# A nanobody against type-4 uracil-DNA glycosylase

The surface this nanobody covers is mostly helical, mixing charged and hydrophobic side chains, with strand and loop residues alongside. It belongs to a bacterial type-4 uracil-DNA glycosylase, an enzyme that removes uracil from DNA.

Target: MPDTWESLRQECLQCRGCALAETRTNVVFGDGAMDAEILFVGEGPGQHEDEQGLPFVGRGGQLLDDMLEMIGLDRTKVYIANVVKCRPPQNRDPLNVEEDACIGFLRRQMALLQPKILVCLGRIAAKVIIKDDFKITKEHGQWFERDGVQMTAVYHPAALLRDPRKRPETFEDLKAIQAKVRELCAHTDI

Starting binder: DVQLVESGGGLVQPGGSLRLSCAASGFDLSLYELSWFRQAPGKEREFIGAINWATGNIYYAVSEKGRFTISRDNSKNTLYLQMNSLRPEDTAVYYCAALKPNRLFISAEDVVYWGQGTLVTVSS

The predicted pose of the binder on its target:
């Protein structure tokens, strides 16, 4: 049976497909425009995201909002999701088995959304989505294509909070994303 | 020894239905996604859909129009493809395949094990 956004959300909210279900407070399914042409993908929920059930609502999320605004975007124009939907204990990186168990939800979100552009937020998302040996320090801002989807990665907002020296590079990456939106997106006004 | 053995192919009239089966053995299915691909004459292998064996999550290719349904029988280590409202353009060799989960995109290049395929012909 074909997915709907509501059917997929309900299945995801009730998921106990990996051990993260034992320690999460809330599933973080994703959030944004259901017809968005741009998808931002992080690695997984942190503490504030877990408490609220929404992606990127902590300090990193605030910086992400600022980054979107710089290029004429906001949460009403994009969709934001994570590779894993449940918080790893103590904010550790997700395990391979947790990613394997959860990636099906992101695939199904992709099928519903059919975005033109996918932006990986940080190393872990880029390794899952773009390629196993992705080197964020060397390859951020580079563009890749798979199945008609244009993809890039930027430093994770948390990394930008800790190291301001990454901001000029990230601003250049954001300008390139803005140019891609203007080139490829049909109904995303910026 | 790893085996993926497809069955259920054959000749069917347009508008008809077929159910394909894939019996899997010789490996730990819980570490894989089992999937269906097809290859029409002169075309590349086309992903149809997959199931994560550990979780039961099913994913269909974006191009899938809802005529095909994936299911499984865990007790028999068997993957199924129910094909309805068949059309002549569905004529192809249908392959069962195993691929490691952990990729957003699925293509023939991600497959670890292939079955031998079963021919489906849709013709009057």
């Amino acid at each position: 049976m074909p997915d709907t956004w509501e059917s997929l959300r309900q299945e995801c909210l009730q998921c106990r497909g990996c051990a993260l279900a034992e320690t999460r407070t809330n599933v973080v399914f994703g959030d944004g425009a259901m017809d968005a042409e741009i998808l931002f993908v992080g690695e997984g929920p942190g503490q504030h995201e877990d408490e609220q059930g929404l992606p990127f609502v902590g300090r990193g999320g605030q910086l992400l909002d600022d980054m979107l605004e710089m290029i004429g975007l906001d949460r009403t124009k994009v969709y934001i999701a994570n590779v894993v939907k449940c918080r790893p204990p103590q904010n550790r990186d997700p395990l391979n088995v947790e990613e394997d168990a959860c990636i099906g939800f992101l695939r199904r979100q992709m099928a519903l959304l059919q975005p033109k552009i996918l932006v990986c937020l940080g190393r872990i998302a880029a390794k899952v989505i773009i390629k196993d040996d992705f080197k964020i320090t060397k390859e951020h801002g580079q563009w890749f294509e798979r199945d008609g989807v244009q993809m890039t990665a930027v430093y994770h907002p948390a990394a930008l909070l800790r190291d301001p020296r990454k901001r000029p590079e990230t601003f250049e990456d954001l300008k390139a994303i803005q140019a891609k939106v203007r080139e490829l997106c049909a109904h995303t006004d910026i | 020894d790893v085996q993926l053995v497809e069955s259920g192919g054959g000749l069917v009239q347009p508008g008809g239905s077929l159910r394909l089966s894939c019996a899997a053995s010789g490996f730990d299915l819980s570490l894989y996604e089992l999937s269906w691909f097809r290859q029409a004459p002169g075309k590349e292998r086309e992903f149809i859909g997959a199931i994560n064996w550990a979780t039961g999550n099913i994913y269909y290719a974006v191009s899938e129009k809802g005529r095909f349904t994936i299911s499984r029988d865990n007790s028999k280590n068997t993957l199924y493809l129910q094909m309805n409202s068949l059309r002549p353009e569905d004529t192809a060799v249908y392959y069962c395949a195993a691929l490691k989960p952990n990729r957003l995109f699925i293509s023939a290049e991600d497959v670890v094990y292939w079955g031998q395929g079963t021919l489906v012909t849709v013709s009057s």

All structures and outcomes here are computed predictions for the interface, not measurements. Numbering is sequential along each chain, without an antibody scheme. Each variant is made from, and compared with, the best design so far, called the reference.

1. Q: What would you expect from Glu33Asp and Tyr59Trp in the binder? A: A large decline in predicted binding. In the reference, Glu33 in CDR1 forms a salt bridge with target Arg107, while Tyr59 in CDR2 rests against target Arg107 and Arg108. The variant cannot be placed reliably on the target, so its contacts are unknown and neither substitution can be singled out.

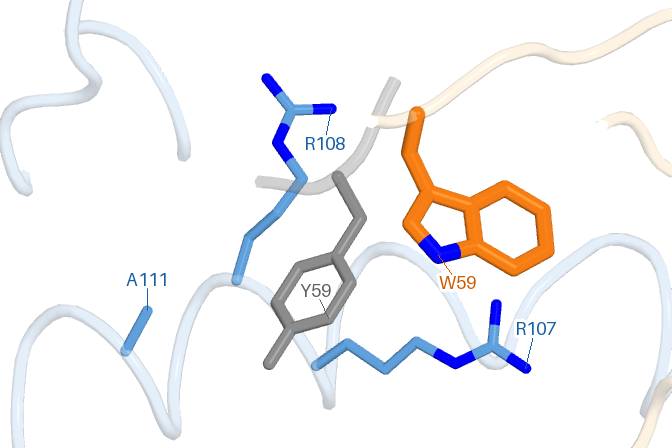
Tyr59Trp near target Arg107, Arg108 and Ala111, with the old side chain gray, the new one orange and target residues blue. Throughout, dashed lines are the polar contacts of just the one model drawn; the description keeps to bonds found in a majority of the models.

2. Q: Do Pro101Glu and Arg103Lys leave the binder better or worse off? A: Worse, by prediction. In CDR3, Pro101 sits against target Asp100, whereas Glu101 only grazes target Arg107. Binder Lys103 keeps the backbone hydrogen bond that arginine makes to target Arg107. An acid may be unwelcome near target Asp100, though the pairing leaves that uncertain.

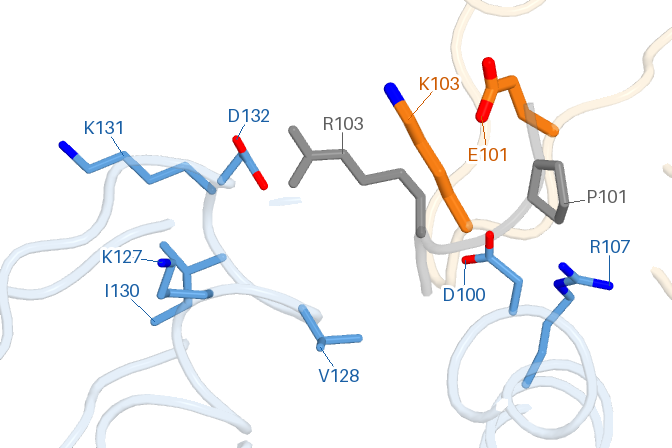
Arg103Lys and Pro101Glu, with target Asp100, Arg107, Lys127 and Lys131.

3. Q: Are Leu34Met and Asn102Ser bad news for the binder? A: Yes, modelled binding falls. Position 34 in CDR1 has no lasting target contact with either side chain. In CDR3, Asn102 only brushes the target, while Ser102 hydrogen-bonds to target Asp100 and lies against it. These added contacts do not explain the decline.

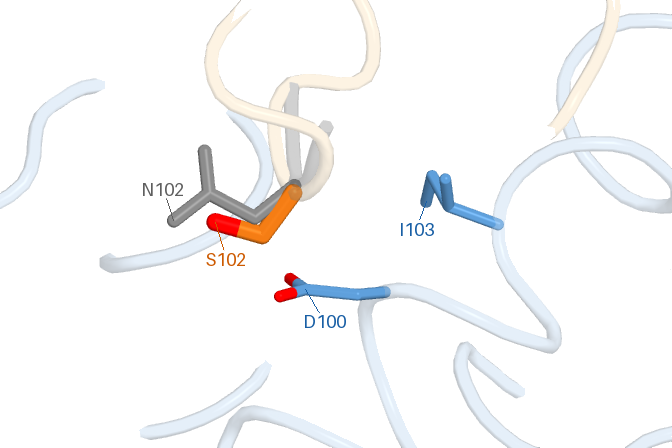
Asn102Ser beside target Asp100 and Ile103.

4. Q: Do the binder substitutions Thr55Lys and Phe105Tyr compromise binding? A: Yes, the predicted loss is severe. Thr55 in CDR2 touches target Ala101, and Phe105 in CDR3 lies among target Met110, Arg146, Asp147, Val149 and Met151. No trustworthy arrangement emerges for the variant. A long, charged lysine may fit poorly, or tyrosine's hydroxyl may be costly in a partly hydrophobic patch.

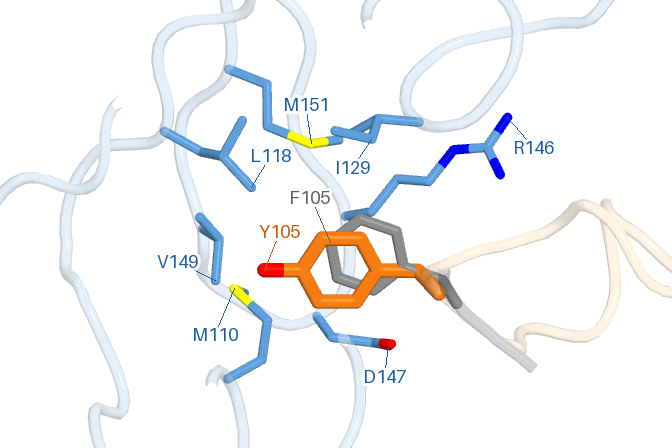
Phe105Tyr with target Met110, Arg146, Asp147, Val149 and Met151.

5. Q: Do Asn57Glu and Phe105Thr in the binder leave binding unchanged? A: No, computed binding goes down. In CDR2, the faint contacts of Asn57 give way to Glu57 lying against target Gly104. Binder Thr105 hydrogen-bonds to target Arg146 but lacks the ring's packing with target Met110 and Val149. The polar contacts may not repay that loss, although Glu57 could also contribute.

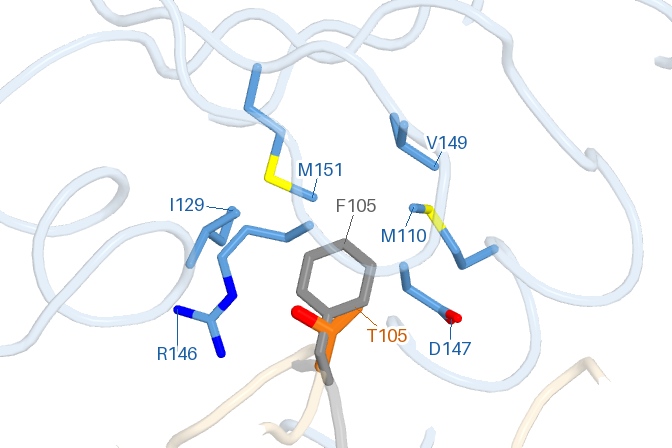
Phe105Thr with target Met110, Arg146, Val149 and Met151.

6. Q: What would you anticipate from Tyr59Glu and Leu104Asn in the binder? A: A steep drop in predicted binding. Leu104 in CDR3 nestles among target Leu106, Arg107, Met110 and Ile129, and binder Tyr59 covers target Arg107 and Arg108. The variant has no dependable modelled position. Both substitutions remove nonpolar surface, a plausible cause.

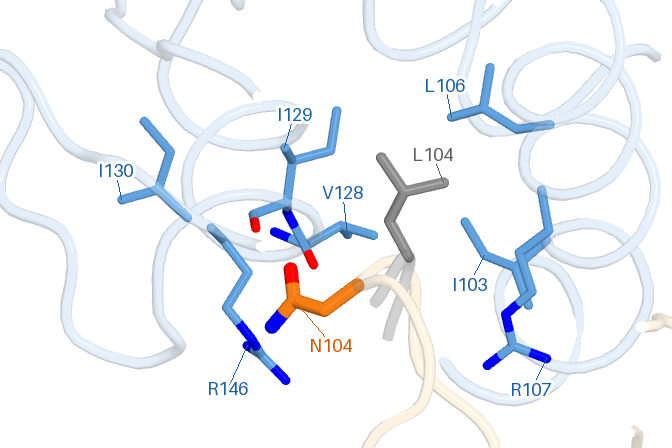
Leu104Asn, with the variant laid onto the earlier design's pose, near target Leu106, Arg107 and Ile129.

7. Q: Is the binder better or worse with Glu33Phe alone? A: Worse, in the prediction. The salt bridge to target Arg107 disappears, and the ring hardly reaches that arginine. Binder Pro101 also trades its contact with target Asp100 for one with Arg107. The likely cost is the missing negative charge opposite the arginine's positive one.

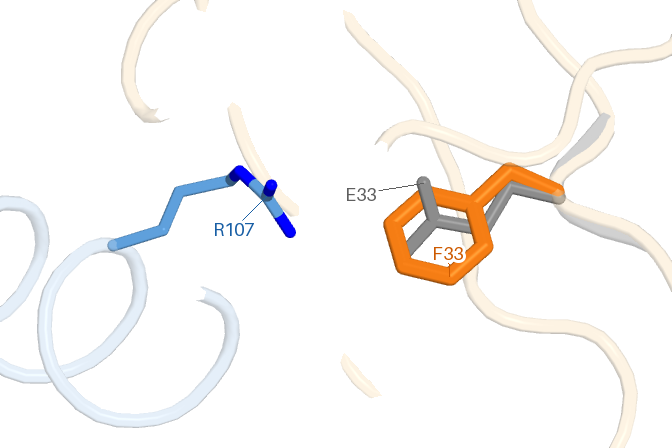
Glu33Phe beside target Arg107, with the old binder laid onto the new pose.

8. Q: Do Leu104Asp and Asp110Tyr weaken the binder's hold? A: Yes, it is expected to be far weaker. In the reference, binder Leu104 occupies a largely hydrophobic patch, and Asp110, also in CDR3, forms a salt bridge with target Arg146. The variant's placement is too uncertain to read contacts from. Burying a charge at position 104 could be expensive, as could removing that bridge.

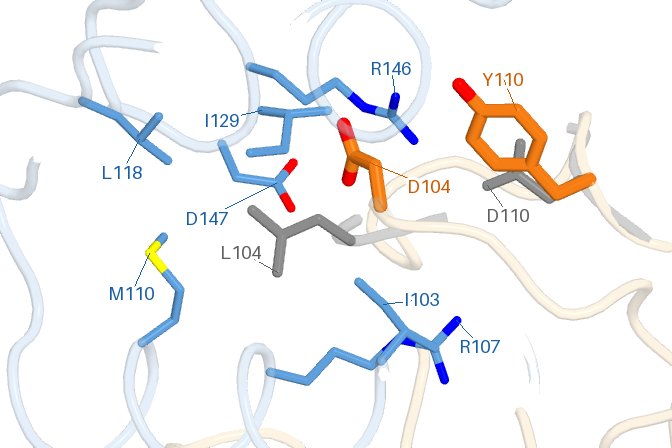
Leu104Asp and Asp110Tyr, with the variant laid onto the earlier design's pose, near target Met110, Ile129 and Arg146.

9. Q: Does binding stay the same with Ile106Phe in the binder? A: No, predicted binding goes up, and this variant becomes the reference. Both CDR3 side chains lean on target Arg107. Elsewhere, binder Arg103 gains a hydrogen bond to the backbone of target Lys127 and packing with Lys131, while binder Thr55 and Val62 lose contacts. The benefit may come from this rearrangement as much as from the ring itself.

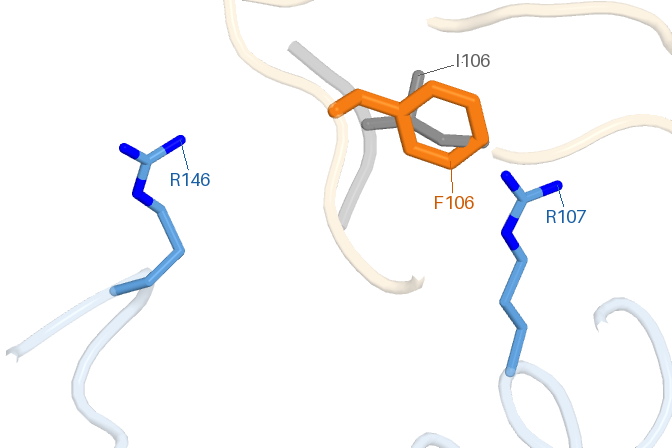
Ile106Phe with target Arg107 and Arg146.

10. Q: What would you expect if the binder takes on Glu33Tyr and Ser107Gln? A: A large decline in modelled binding. Tyr33 replaces the salt bridge to target Arg107 with a hydrogen bond. In CDR3, Gln107 packs against and hydrogen-bonds to target Arg146, which Ser107 only skims in this reference. Losing the charge pair may outweigh those gains, but the two effects are not separated.

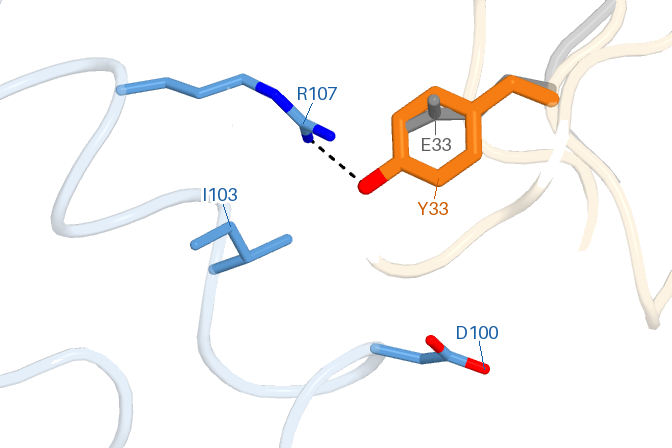
Glu33Tyr with target Asp100, Ile103 and Arg107.

11. Q: Does Arg103Asn make the binder better or worse than the reference? A: Far worse, as computed. Binder Arg103 hydrogen-bonds to the backbone of target Lys127 and Ile130 and lies along Lys131. Asn103 keeps only its own backbone's hydrogen bond to target Arg107. The binder shifts, and its Leu104 loses a backbone hydrogen bond with target Val128. Asparagine probably lacks the reach to anchor this loop.

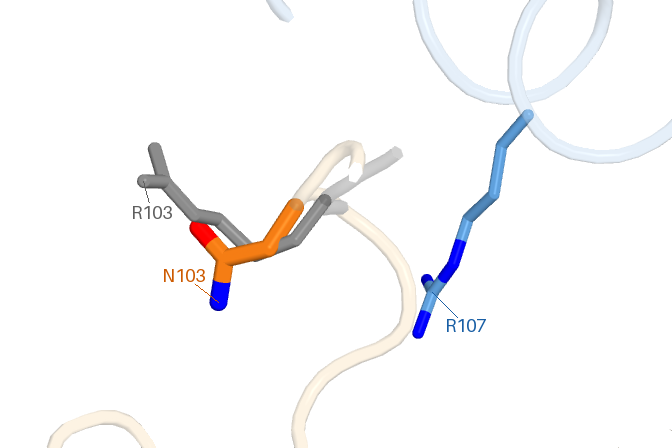
Arg103Asn near target Arg107, with the old binder laid onto the new pose.

12. Q: Is Glu33Asp on its own bad news for the binder? A: Yes, predicted binding is weaker. Asp33 still forms the salt bridge with target Arg107, so charge alone seems insufficient. Binder Asp110 gains a salt bridge with target Arg146, but binder Arg103 now also sits near that positive charge. Perhaps the shorter acid keeps its bridge at the price of a poorer fit nearby.

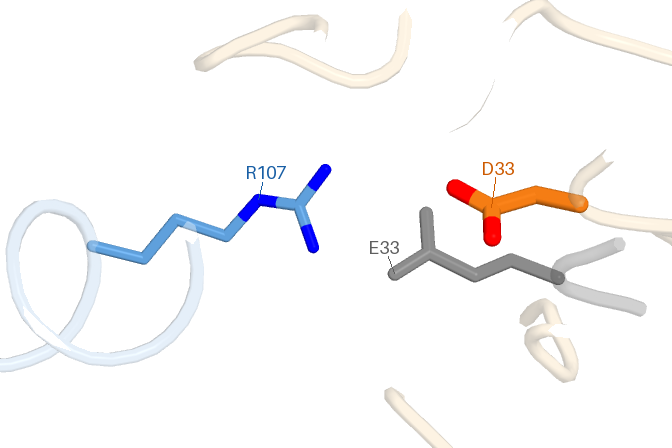
Glu33Asp beside target Arg107.

13. Q: Do Asn102Gly and Ser107Thr in the binder compromise binding? A: They don't; they are predicted to strengthen it, and both join Phe106 in the reference. Gly102, like the asparagine, makes only glancing target contacts. Thr107 settles against target Arg146, which serine scarcely meets. Glycine may ease the loop's turn, or threonine's extra methyl may improve packing; neither is tested alone.

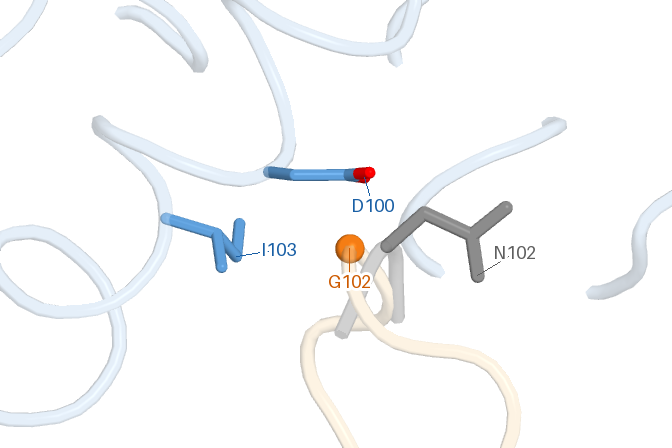
Asn102Gly near target Asp100 and Ile103.

14. Q: Do Gly102Arg and Phe105Leu in the binder leave binding unchanged? A: No, computed binding falls sharply. Arg102 turns a lightly touching position into a salt bridge with target Glu99. Leu105 still meets target Met110 and Arg146 and adds Val149, but loses Asp147 and Met151. Binder Leu104 also loses its backbone hydrogen bond with target Val128. Despite several new polar contacts, CDR3 may be less well seated.

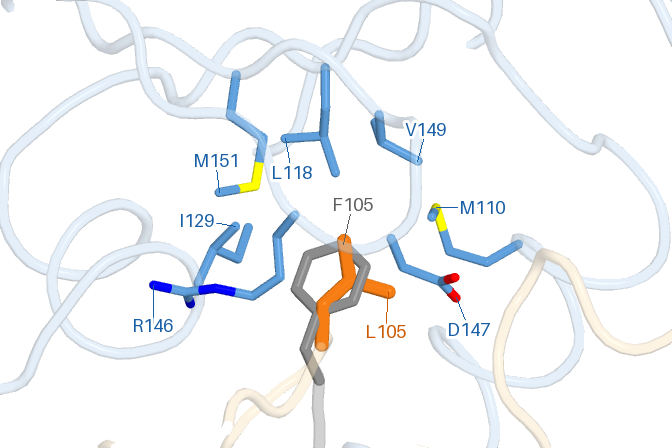
Phe105Leu with target Met110, Arg146, Val149 and Met151.

15. Q: What would you anticipate from Tyr59Phe and Phe106Ile in the binder? A: An improvement in predicted binding, and both are kept. Phe59 stays against target Arg107 but gives up tyrosine's contact with target Gly104. The restored Ile106 touches target Arg107, as the ring does. Binder Asn52 gains a hydrogen bond to the backbone of target Asp100, and binder Thr55 meets target Gly17 and Ala101, while binder Thr107 loses its packing with target Arg146. A better seated CDR2 may explain the gain, though neither substitution can claim it alone.

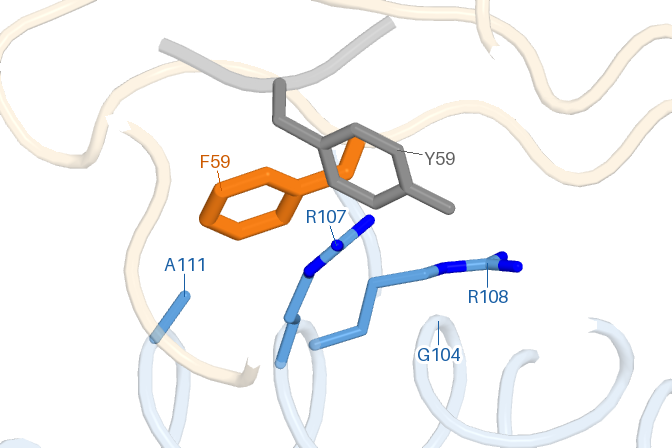
Tyr59Phe with target Gly104, Arg107, Arg108 and Ala111.

The best design overall is variant 15, predicted to bind far better than the start, with a confidently modelled interface. It carries Tyr59Phe, Asn102Gly and Ser107Thr, with position 106 back to isoleucine.

Final binder: DVQLVESGGGLVQPGGSLRLSCAASGFDLSLYELSWFRQAPGKEREFIGAINWATGNIFYAVSEKGRFTISRDNSKNTLYLQMNSLRPEDTAVYYCAALKPGRLFITAEDVVYWGQGTLVTVSS

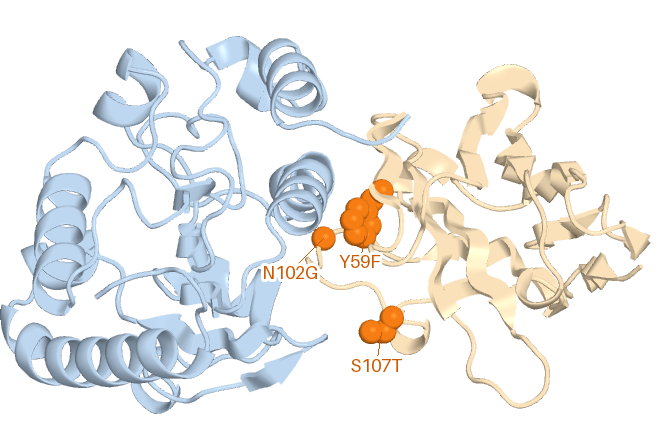
The final complex, with the target pale blue, the binder pale orange and side chains that differ from the start as orange spheres.

So what does this target want? The predictions favor a binder that surrounds target Arg107, with glutamate at binder position 33 for the salt bridge and nonpolar side chains at 59 and 106 for packing. At 106, phenylalanine beats isoleucine alongside Tyr59, yet the best design pairs Ile106 with Phe59, so these positions are worth varying together.

In CDR3, they favor a long Arg103 reaching the target backbone near Ile130, a hydrophobic Leu104 among target Leu106, Met110 and Ile129, and an aromatic Phe105 against target Met110, Arg146 and Met151. The small pair Gly102 and Thr107 also suits the binder's loop.

The predictions argue against shortening binder Glu33 or making it aromatic, and against shortening Arg103. Polar residues at binder position 104 and every tested replacement of Phe105 also fare poorly, though always alongside a second substitution. Extra hydrogen bonds and salt bridges are an unreliable guide, since several variants gain them and are still predicted to bind worse.